Designing a minibinder against a methionine aminopeptidase

The binder covers a surface made mostly of loops, where prolines, glycines and aromatic rings lie alongside exposed lysines and arginines. This surface belongs to a methionine aminopeptidase from an unclassified member of Candidatus Riflebacteria. All structures and binding outcomes here are computed, and none has been checked by experiment.

Target sequence: MQENGRLLSDVFSRVKLQAKPGVSTLQLAEIAHEEIRAVGAESAFLGYRGFPGVICISLNEEVVHGIPSATRVMRQGDLVKIDIGIKRKGFYADMAETVYLGDEIPPETTRLLATTKNALAAGISNCIAGETLGKISQSIQEVIETENLSVVKRFVGHGIGRSLHEKPPVPNFGPSTGGPRLEIGMVIAIEPIATFGSPEIAIKQDGWTAITVDGALSAHFEHSVAVTSQGPVILTSTCHAG

Starting binder, a helical protein of 64 residues: MSELEKEFEKLLKEAREEQGKKANDAFYVLNFIFENLDDELWEKYDFEEITEEIFDFMEKQGIE

In silico complex, binder last:
């Protein structure tokens, strides 16, 4: 699990550098496929429930599960959600970031990105053995809603290990006292999703891409995190070779 | 009514008998269904499909 998380973080960094105006989402997915193969891994998403893409790439009001397409060309000012999952040596890792394409990020977009990142950090800080899962969920919700942003509830974090999705669900909302207690050795994907305005979403005709109904921008950040005796360890971090 | 929805209705009744008022809380209902859904259904349906159906079910039931 730990080596796969590091490799995914390296793959992610290289793919992120190629997210540029003028590049189609299919071109970016092809780059991602080569990078995944170069580390001896397979895409976790290609073929999962029939998903046709190597990665998910969602633009602006598209929340998650965007299908890479030759006709979807990234442009200056786009808010790009990149989600990459890999399988290697029988284990999965999953990671996502939101990237703004441009040199000067609008103040409200900066707030959306910073808040969603801070929500992820708050959730991770509560991945402590013996504590309830609800502390993770509540901390995410509190950070997002304190900034007058909305939590997208229908897409939850999850256990991850020898399967891409395992128990428990890790909602981005809920009371701090609820849910199962965290145990040493658990690995979970924590993935807050925030939006401006209404959190109401719809699925596009492609059967996959989730969009905000009111057209508002959305941000998504995700890490795979291990619960250890010394606290949470971010498996999908670039800072491993200590 | 789908096979999953029938089972979710059964589990919601059980949750209401155990916890009363908490069985109108989406976080609680989601976790209760995840903990108590029959292993046979977990073998038949995947995590994402079950999750989507739970949220659709909770919306129909007015659970927030």
């Amino acid at each position: 699990m730990q080596e796969n998380g590091r490799l995914l973080s390296d793959v992610f960094s290289r793919v992120k550098l190629q997210a540029k105006p003028g590049v189609s989402t299919l071109q970016l997915a092809e780059i991602a496929h080569e990078e995944i193969r170069a580390v001896g891994a397979e895409s976790a998403f290609l073929g999962y429930r029939g998903f046709p893409g190597v990665i998910c790439i969602s633009l602006n009001e598209e929340v998650v599960h965007g299908i890479p397409s030759a006709t979807r060309v990234m442009r200056q000012g786009d808010l790009v959600k990149i989600d990459i999952g890999i399988k290697r040596k029988g284990f999965y890792a999953d990671m996502a970031e939101t990237v703004y394409l441009g040199d000067e990020i609008p103040p409200e977009t900066t707030r959306l990105l910073a808040t969603t990142k801070n929500a992820l950090a708050a959730g991770i800080s509560n991945c402590i053995a013996g504590e309830t899962l609800g502390k993770i969920s509540q901390s995410i919700q509190e950070v997002i809603e304190t900034e007058n942003l909305s939590v997208v509830k229908r897409f939850v974090g999850h256990g991850i290990g020898r399967s891409l999705h395992e128990k428990p669900p890790v909602p981005n909302f809920g009371p701090s006292t609820g849910g199962p207690r965290l145990e040493i050795g658990m690995v979970i994907a924590i993935e807050p999703i925030a939006t401006f305005g209404s959190p109401e979403i719809a699925i596009k005709q492609d059967g996959w891409t989730a969009i905000t109904v009111d057209g508002a921008l959305s941000a998504h950040f995700e890490h795979s995190v291990a619960v250890t005796s010394q606290g949470p360890v971010i498996l999908t971090s670039t800072c491993h070779a200590g | 009514m789908s096979e999953l929805e029938k089972e979710f209705e059964k589990l919601l009744k059980e949750a209401r008998e155990e916890q009363g008022k908490k069985a109108n809380d989406a976080f609680y209902v989601l976790n209760f269904i995840f903990e108590n859904l029959d292993d046979e259904l977990w073998e038949k349906y995947d995590f994402e499909e079950i999750t989507e159906e739970i949220f659709d079910f909770m919306e129909k039931q007015g659970i927030e």

Each design mutates the baseline, meaning the best binder so far, and is compared with it. Mutations always refer to the binder.

If the binder carried D25L/E48T, would its binding to the target get stronger? Prediction: no, it would weaken. In the binder's fourth helix, E48 lies against target Y48, R49 and H165 and hydrogen-bonds to H165. The shorter threonine bonds to target Y48 and keeps R49, but loses the histidine. In a binder loop, leucine gives up D25's faint contact with target P175. Losing H165 may matter, but the mutations' effects cannot be separated.

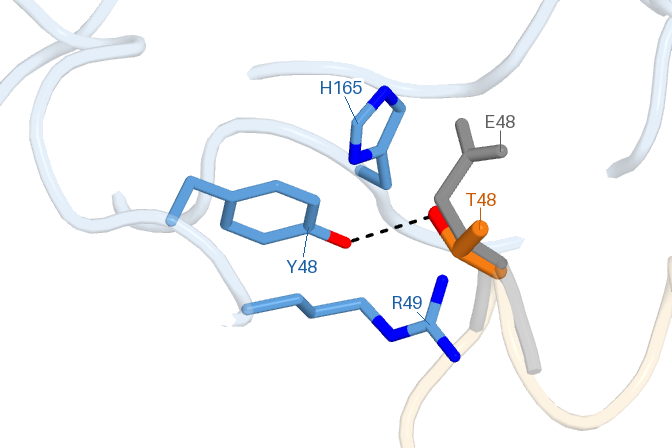
E48T beside target Y48, R49 and H165, with the old side chain gray, the new one orange and target residues blue, as in all close-ups. Each close-up shows one of several predicted models, with close polar atoms joined by dashes; the text counts only contacts that most of the models share.

Does A26R improve binding, or is it a liability? Prediction: it is a liability. Alanine and arginine at this second-helix position both rest on target F173. However, binder F27 loses target L133, and binder F34 loses a backbone hydrogen bond to target K167. The long, charged side chain may nudge the helix out of place.

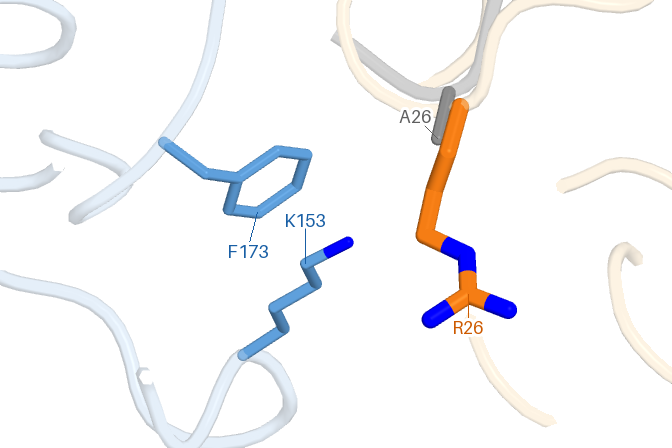
A26R with target K153 and F173.

Does T51Y hurt the binder's binding? Prediction: yes, severely. T51, in the fourth helix, only grazes target R154 and V156. Tyrosine presses on both and hydrogen-bonds to the backbone of target K153. Elsewhere, binder L30 loses target P171, and binder D46 and E48 lose target Y48, although E48 gains a salt bridge to target R49. The large ring probably makes its new contacts at the expense of the overall fit.

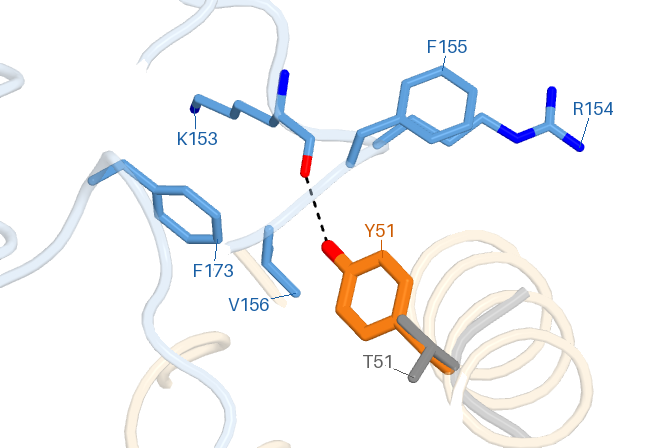
T51Y with target K153, R154, F155, V156 and F173.

Would A26L/F27L strengthen binding? Prediction: no, binding would weaken. In the second helix, binder F27 spreads across target L133, G134, P171, F173, G174, P175, G178 and G179, while leucine retains only F173. Binder L26 also leaves target F173 and just brushes K153. A flat ring plausibly suits this proline- and glycine-rich surface better than a branched chain, though either mutation could contribute to the loss.

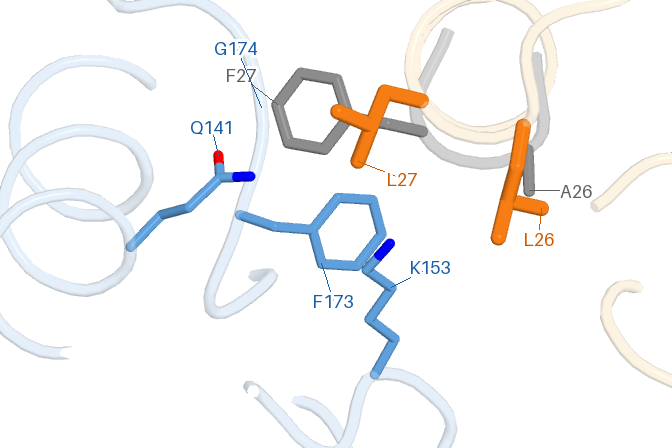
A26L/F27L with target Q141, K153, F173 and G174, the old binder overlaid on the new pose.

Is D46E an improvement or a liability? Prediction: a liability. From the loop before the fourth helix, binder D46 hydrogen-bonds to target Y48 and forms a salt bridge with R49. Glutamate makes neither bond and merely skims that tyrosine. Binder E48 picks up a bridge to target R49, but binder F27 and F34 lose contacts. Since the charge is unchanged, the extra length seems to misplace the carboxylate.

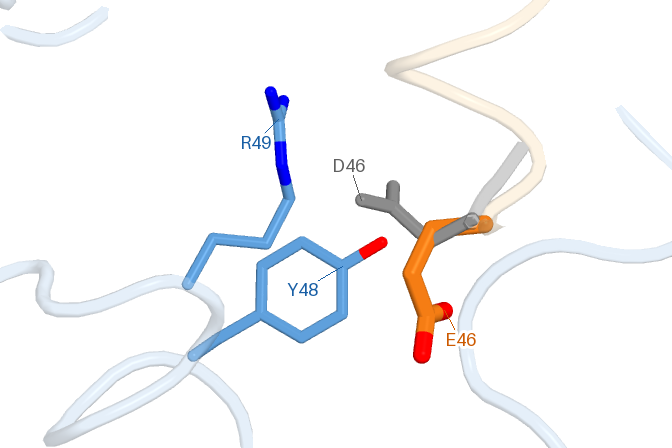
D46E with target Y48 and R49.

Does D56W hurt binding? Prediction: yes, it does. D56, in the fourth helix, forms a salt bridge with target R154. Tryptophan lies against the same arginine but cannot offset its charge, so ring contact appears to be a poor exchange for the ion pair.

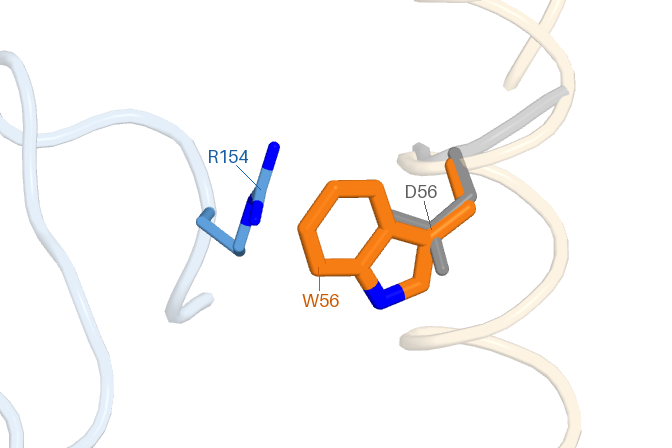
D56W with target R154.

If the binder carried D46Q/T51Y, would it bind more strongly? Prediction: no, it would bind far more weakly. No reliable bound arrangement emerges, so the new contacts are unknown. Glutamine removes the loop charge that pairs with target R49, and tyrosine again adds bulk to the fourth helix. T51Y is already very damaging alone, which leaves the share of D46Q uncertain.

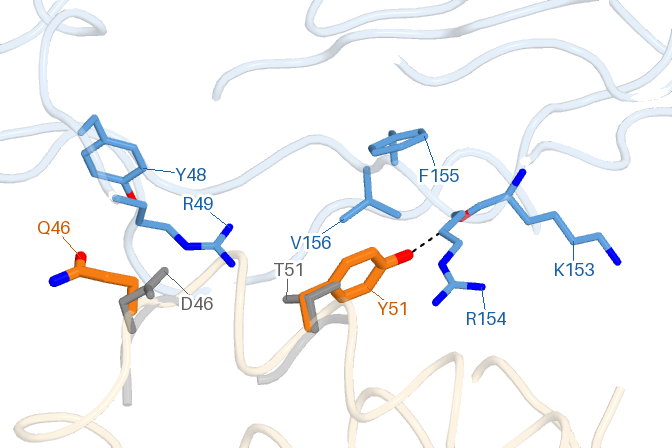
D46Q/T51Y with target Y48, R49, K153, R154, F155 and V156.

Does F55W improve binding, or is it a liability? Prediction: it is a major liability. F55, in the fourth helix, nestles among target K153, R154, V156 and F173. Tryptophan loses V156, while the binder's D46 hydrogen bond to target Y48 and E59 salt bridge to target R154 both disappear. The larger ring probably fits too poorly to keep the helix seated.

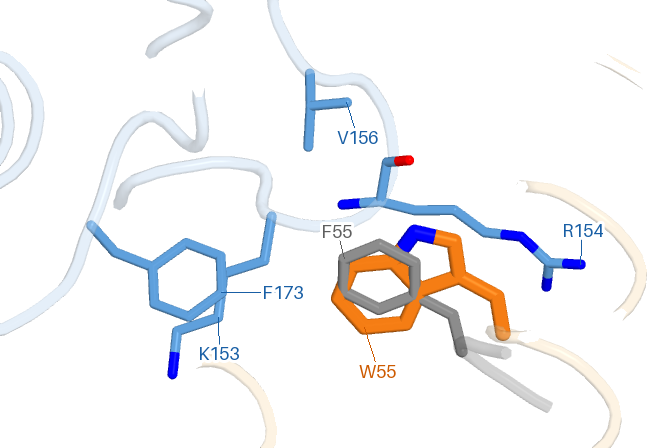
F55W with target K153, R154, V156 and F173.

Does D25N hurt the binder's binding? Prediction: no, binding is essentially unchanged. Aspartate and asparagine in this loop both make only glancing contact with target P175, so the charge seems dispensable. A new salt bridge between binder E48 and target R49 brings no clear benefit. The starting binder remains the baseline.

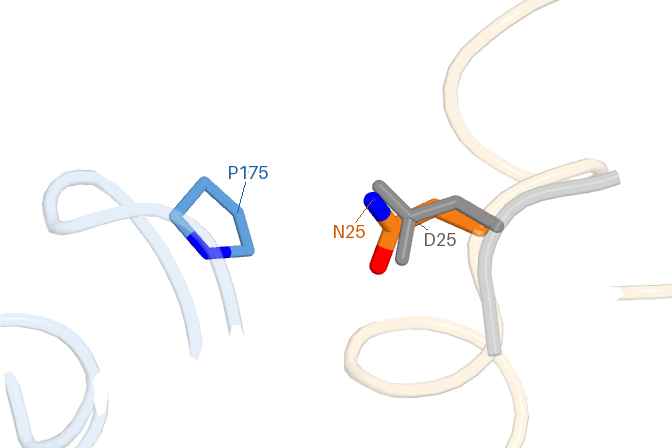
D25N with target P175.

Would E64L make binding stronger? Prediction: yes, it would. At the binder's C-terminus, glutamate lightly touches target K153, and leucine lightly touches K153 and R154. Binder F27 gains target S137, while binder D46 packs less against target R49. Leucine may suit the hydrocarbon stems of the basic side chains, but such faint contacts do not really explain the gain. E64L joins the baseline.

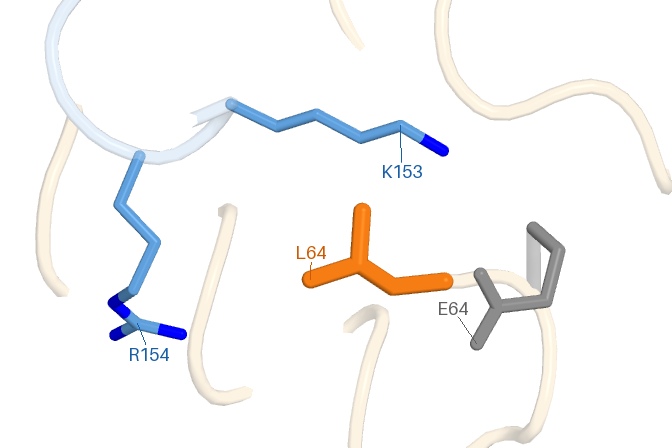
E64L with target K153 and R154.

Does D25N/N31F improve binding, or is it a liability? Prediction: it improves binding. In the second helix, binder N31 scarcely reaches target P169, G179 and P180. Phenylalanine settles onto all of them, plus L133 and P171, covering a largely nonpolar patch. Binder Y28 also gains target P175, and binder D46 regains its close contact with target R49. N25 still only grazes target P175, and D25N alone is neutral on the starting binder, so N31F is the likely cause. Both mutations join E64L in the baseline.

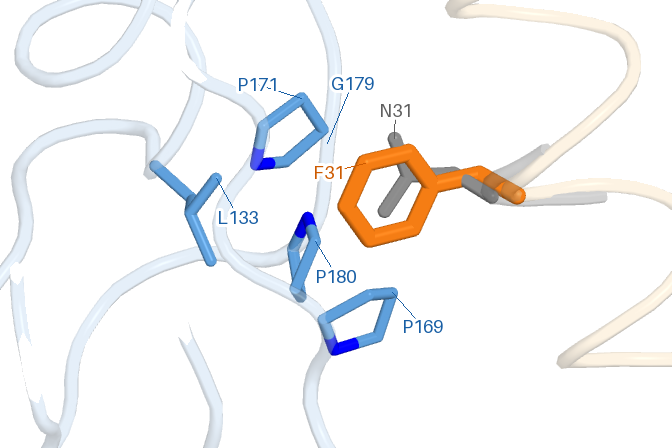
N31F with target L133, P169, P171, G179 and P180.

Does Y28H/D56E hurt binding? Prediction: yes, it does. In the second helix, binder Y28 covers target P175 and G178, whereas the smaller histidine reaches only P175. In the fourth helix, E56 preserves the salt bridge to target R154, but binder D46 loses its hydrogen bond to target Y48. Reduced ring coverage is one possible cause, although the longer acid could also shift the fit.

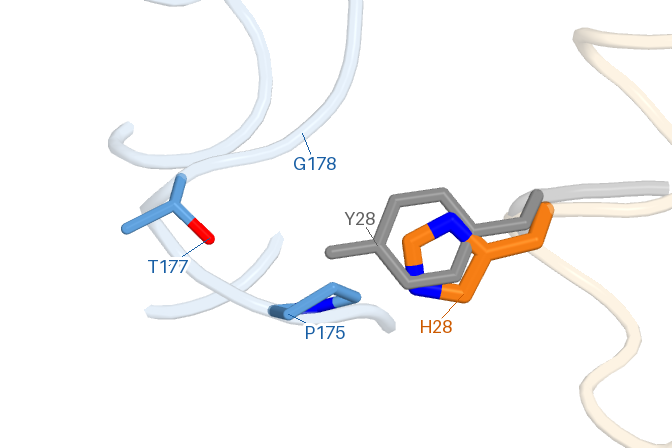
Y28H with target P175, T177 and G178.

If the binder carried Q61E, would binding get stronger? Prediction: no, it would stay about the same. Neither residue at this position, late in the fourth helix, makes lasting contact with the target, so the added charge appears to have no partner. The baseline keeps Q61.

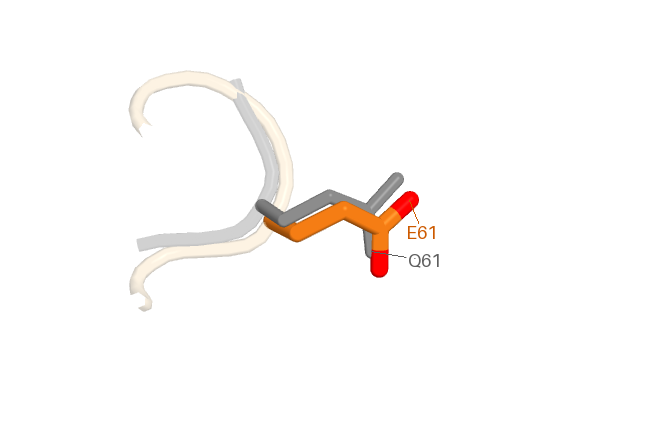
Q61E, with no target residue near enough to be drawn.

Is L30T/T51V an improvement or a liability? Prediction: a liability. In the second helix, binder L30 rests on target P169 and P171, while the smaller, polar threonine only brushes P169. Valine at binder position 51 grazes target V156 much as threonine does. Binder Y28, D46 and E48 also lose contacts. Uncovering the prolines is the likelier cause, but neither mutation is tested alone.

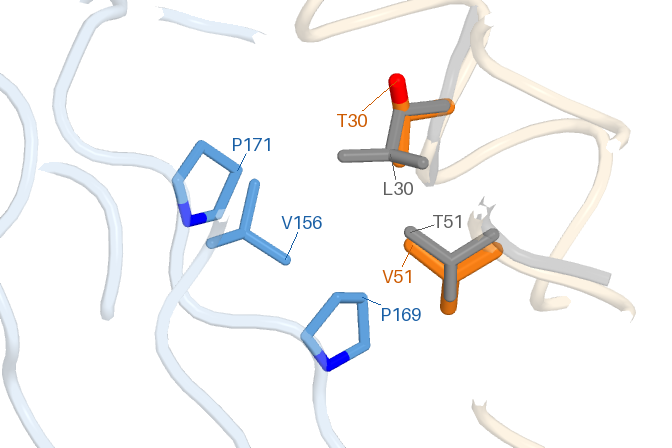
L30T/T51V with target V156, P169 and P171.

Does F55V hurt the binder's binding? Prediction: yes, badly. Valine keeps only target R154, giving up K153, V156 and F173. The effect spreads from the fourth helix to the second, where binder F27, Y28 and L30 lose target F173, P175 and P169, respectively. With both tryptophan and valine faring so poorly, this site seems to call for phenylalanine's size and shape.

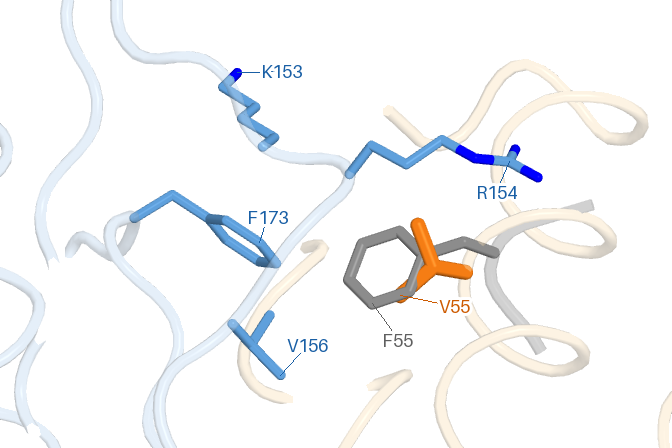
F55V with target K153, R154, V156 and F173.

Would E48R strengthen binding? Prediction: no, binding would stay about the same. Despite its opposite charge, arginine in the fourth helix still lies against target Y48 and R49 and hydrogen-bonds to H165. Reach and hydrogen bonding may therefore matter more here than charge, which also fits the earlier threonine's loss of H165. The baseline keeps E48.

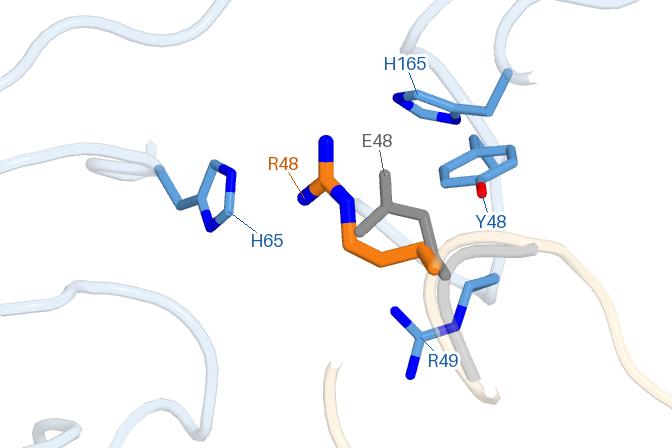
E48R with target Y48, R49, H65 and H165.

The best design carries D25N/N31F/E64L. It is predicted to bind far better than the starting binder, with a confidently modelled interface.

Final binder: MSELEKEFEKLLKEAREEQGKKANNAFYVLFFIFENLDDELWEKYDFEEITEEIFDFMEKQGIL

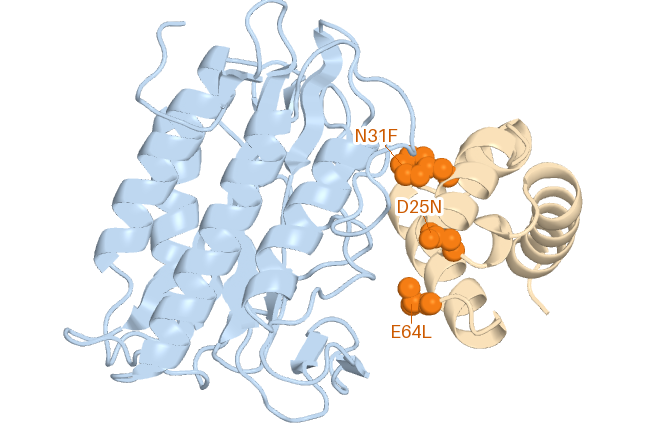
The whole final complex, with the target pale blue, the binder pale orange and the side chains that differ from the start as orange spheres.

For this target, the predictions favor broad nonpolar coverage of the loops from P169 to P180. The binder's second helix supplies it through aromatic F27, Y28 and F31, with L30 on the prolines and a small A26 against target F173. Binder F34 and W42 rest on target K167, and binder F47 on target H158, H165, E166 and P169, though these positions are never varied. In the fourth helix, the predictions favor phenylalanine at 55 and a small residue at 51. Leucine is preferred to glutamate at the C-terminus, for less clear reasons.

The favored polar contacts are binder D46 with target Y48 and R49, binder D56 with target R154, and a long side chain at binder position 48 that can hydrogen-bond to target H165. Binder E52 and E59 add salt bridges to target R49 and R154, respectively, while positions 25 and 61 tolerate the conservative mutations tried. The predictions argue against adding bulk at binder positions 26 and 51, resizing F55, lengthening D46 or trading the D56 salt bridge for a ring. Less firmly, because the evidence comes from paired mutations, they also discourage shrinking F27, Y28 or L30.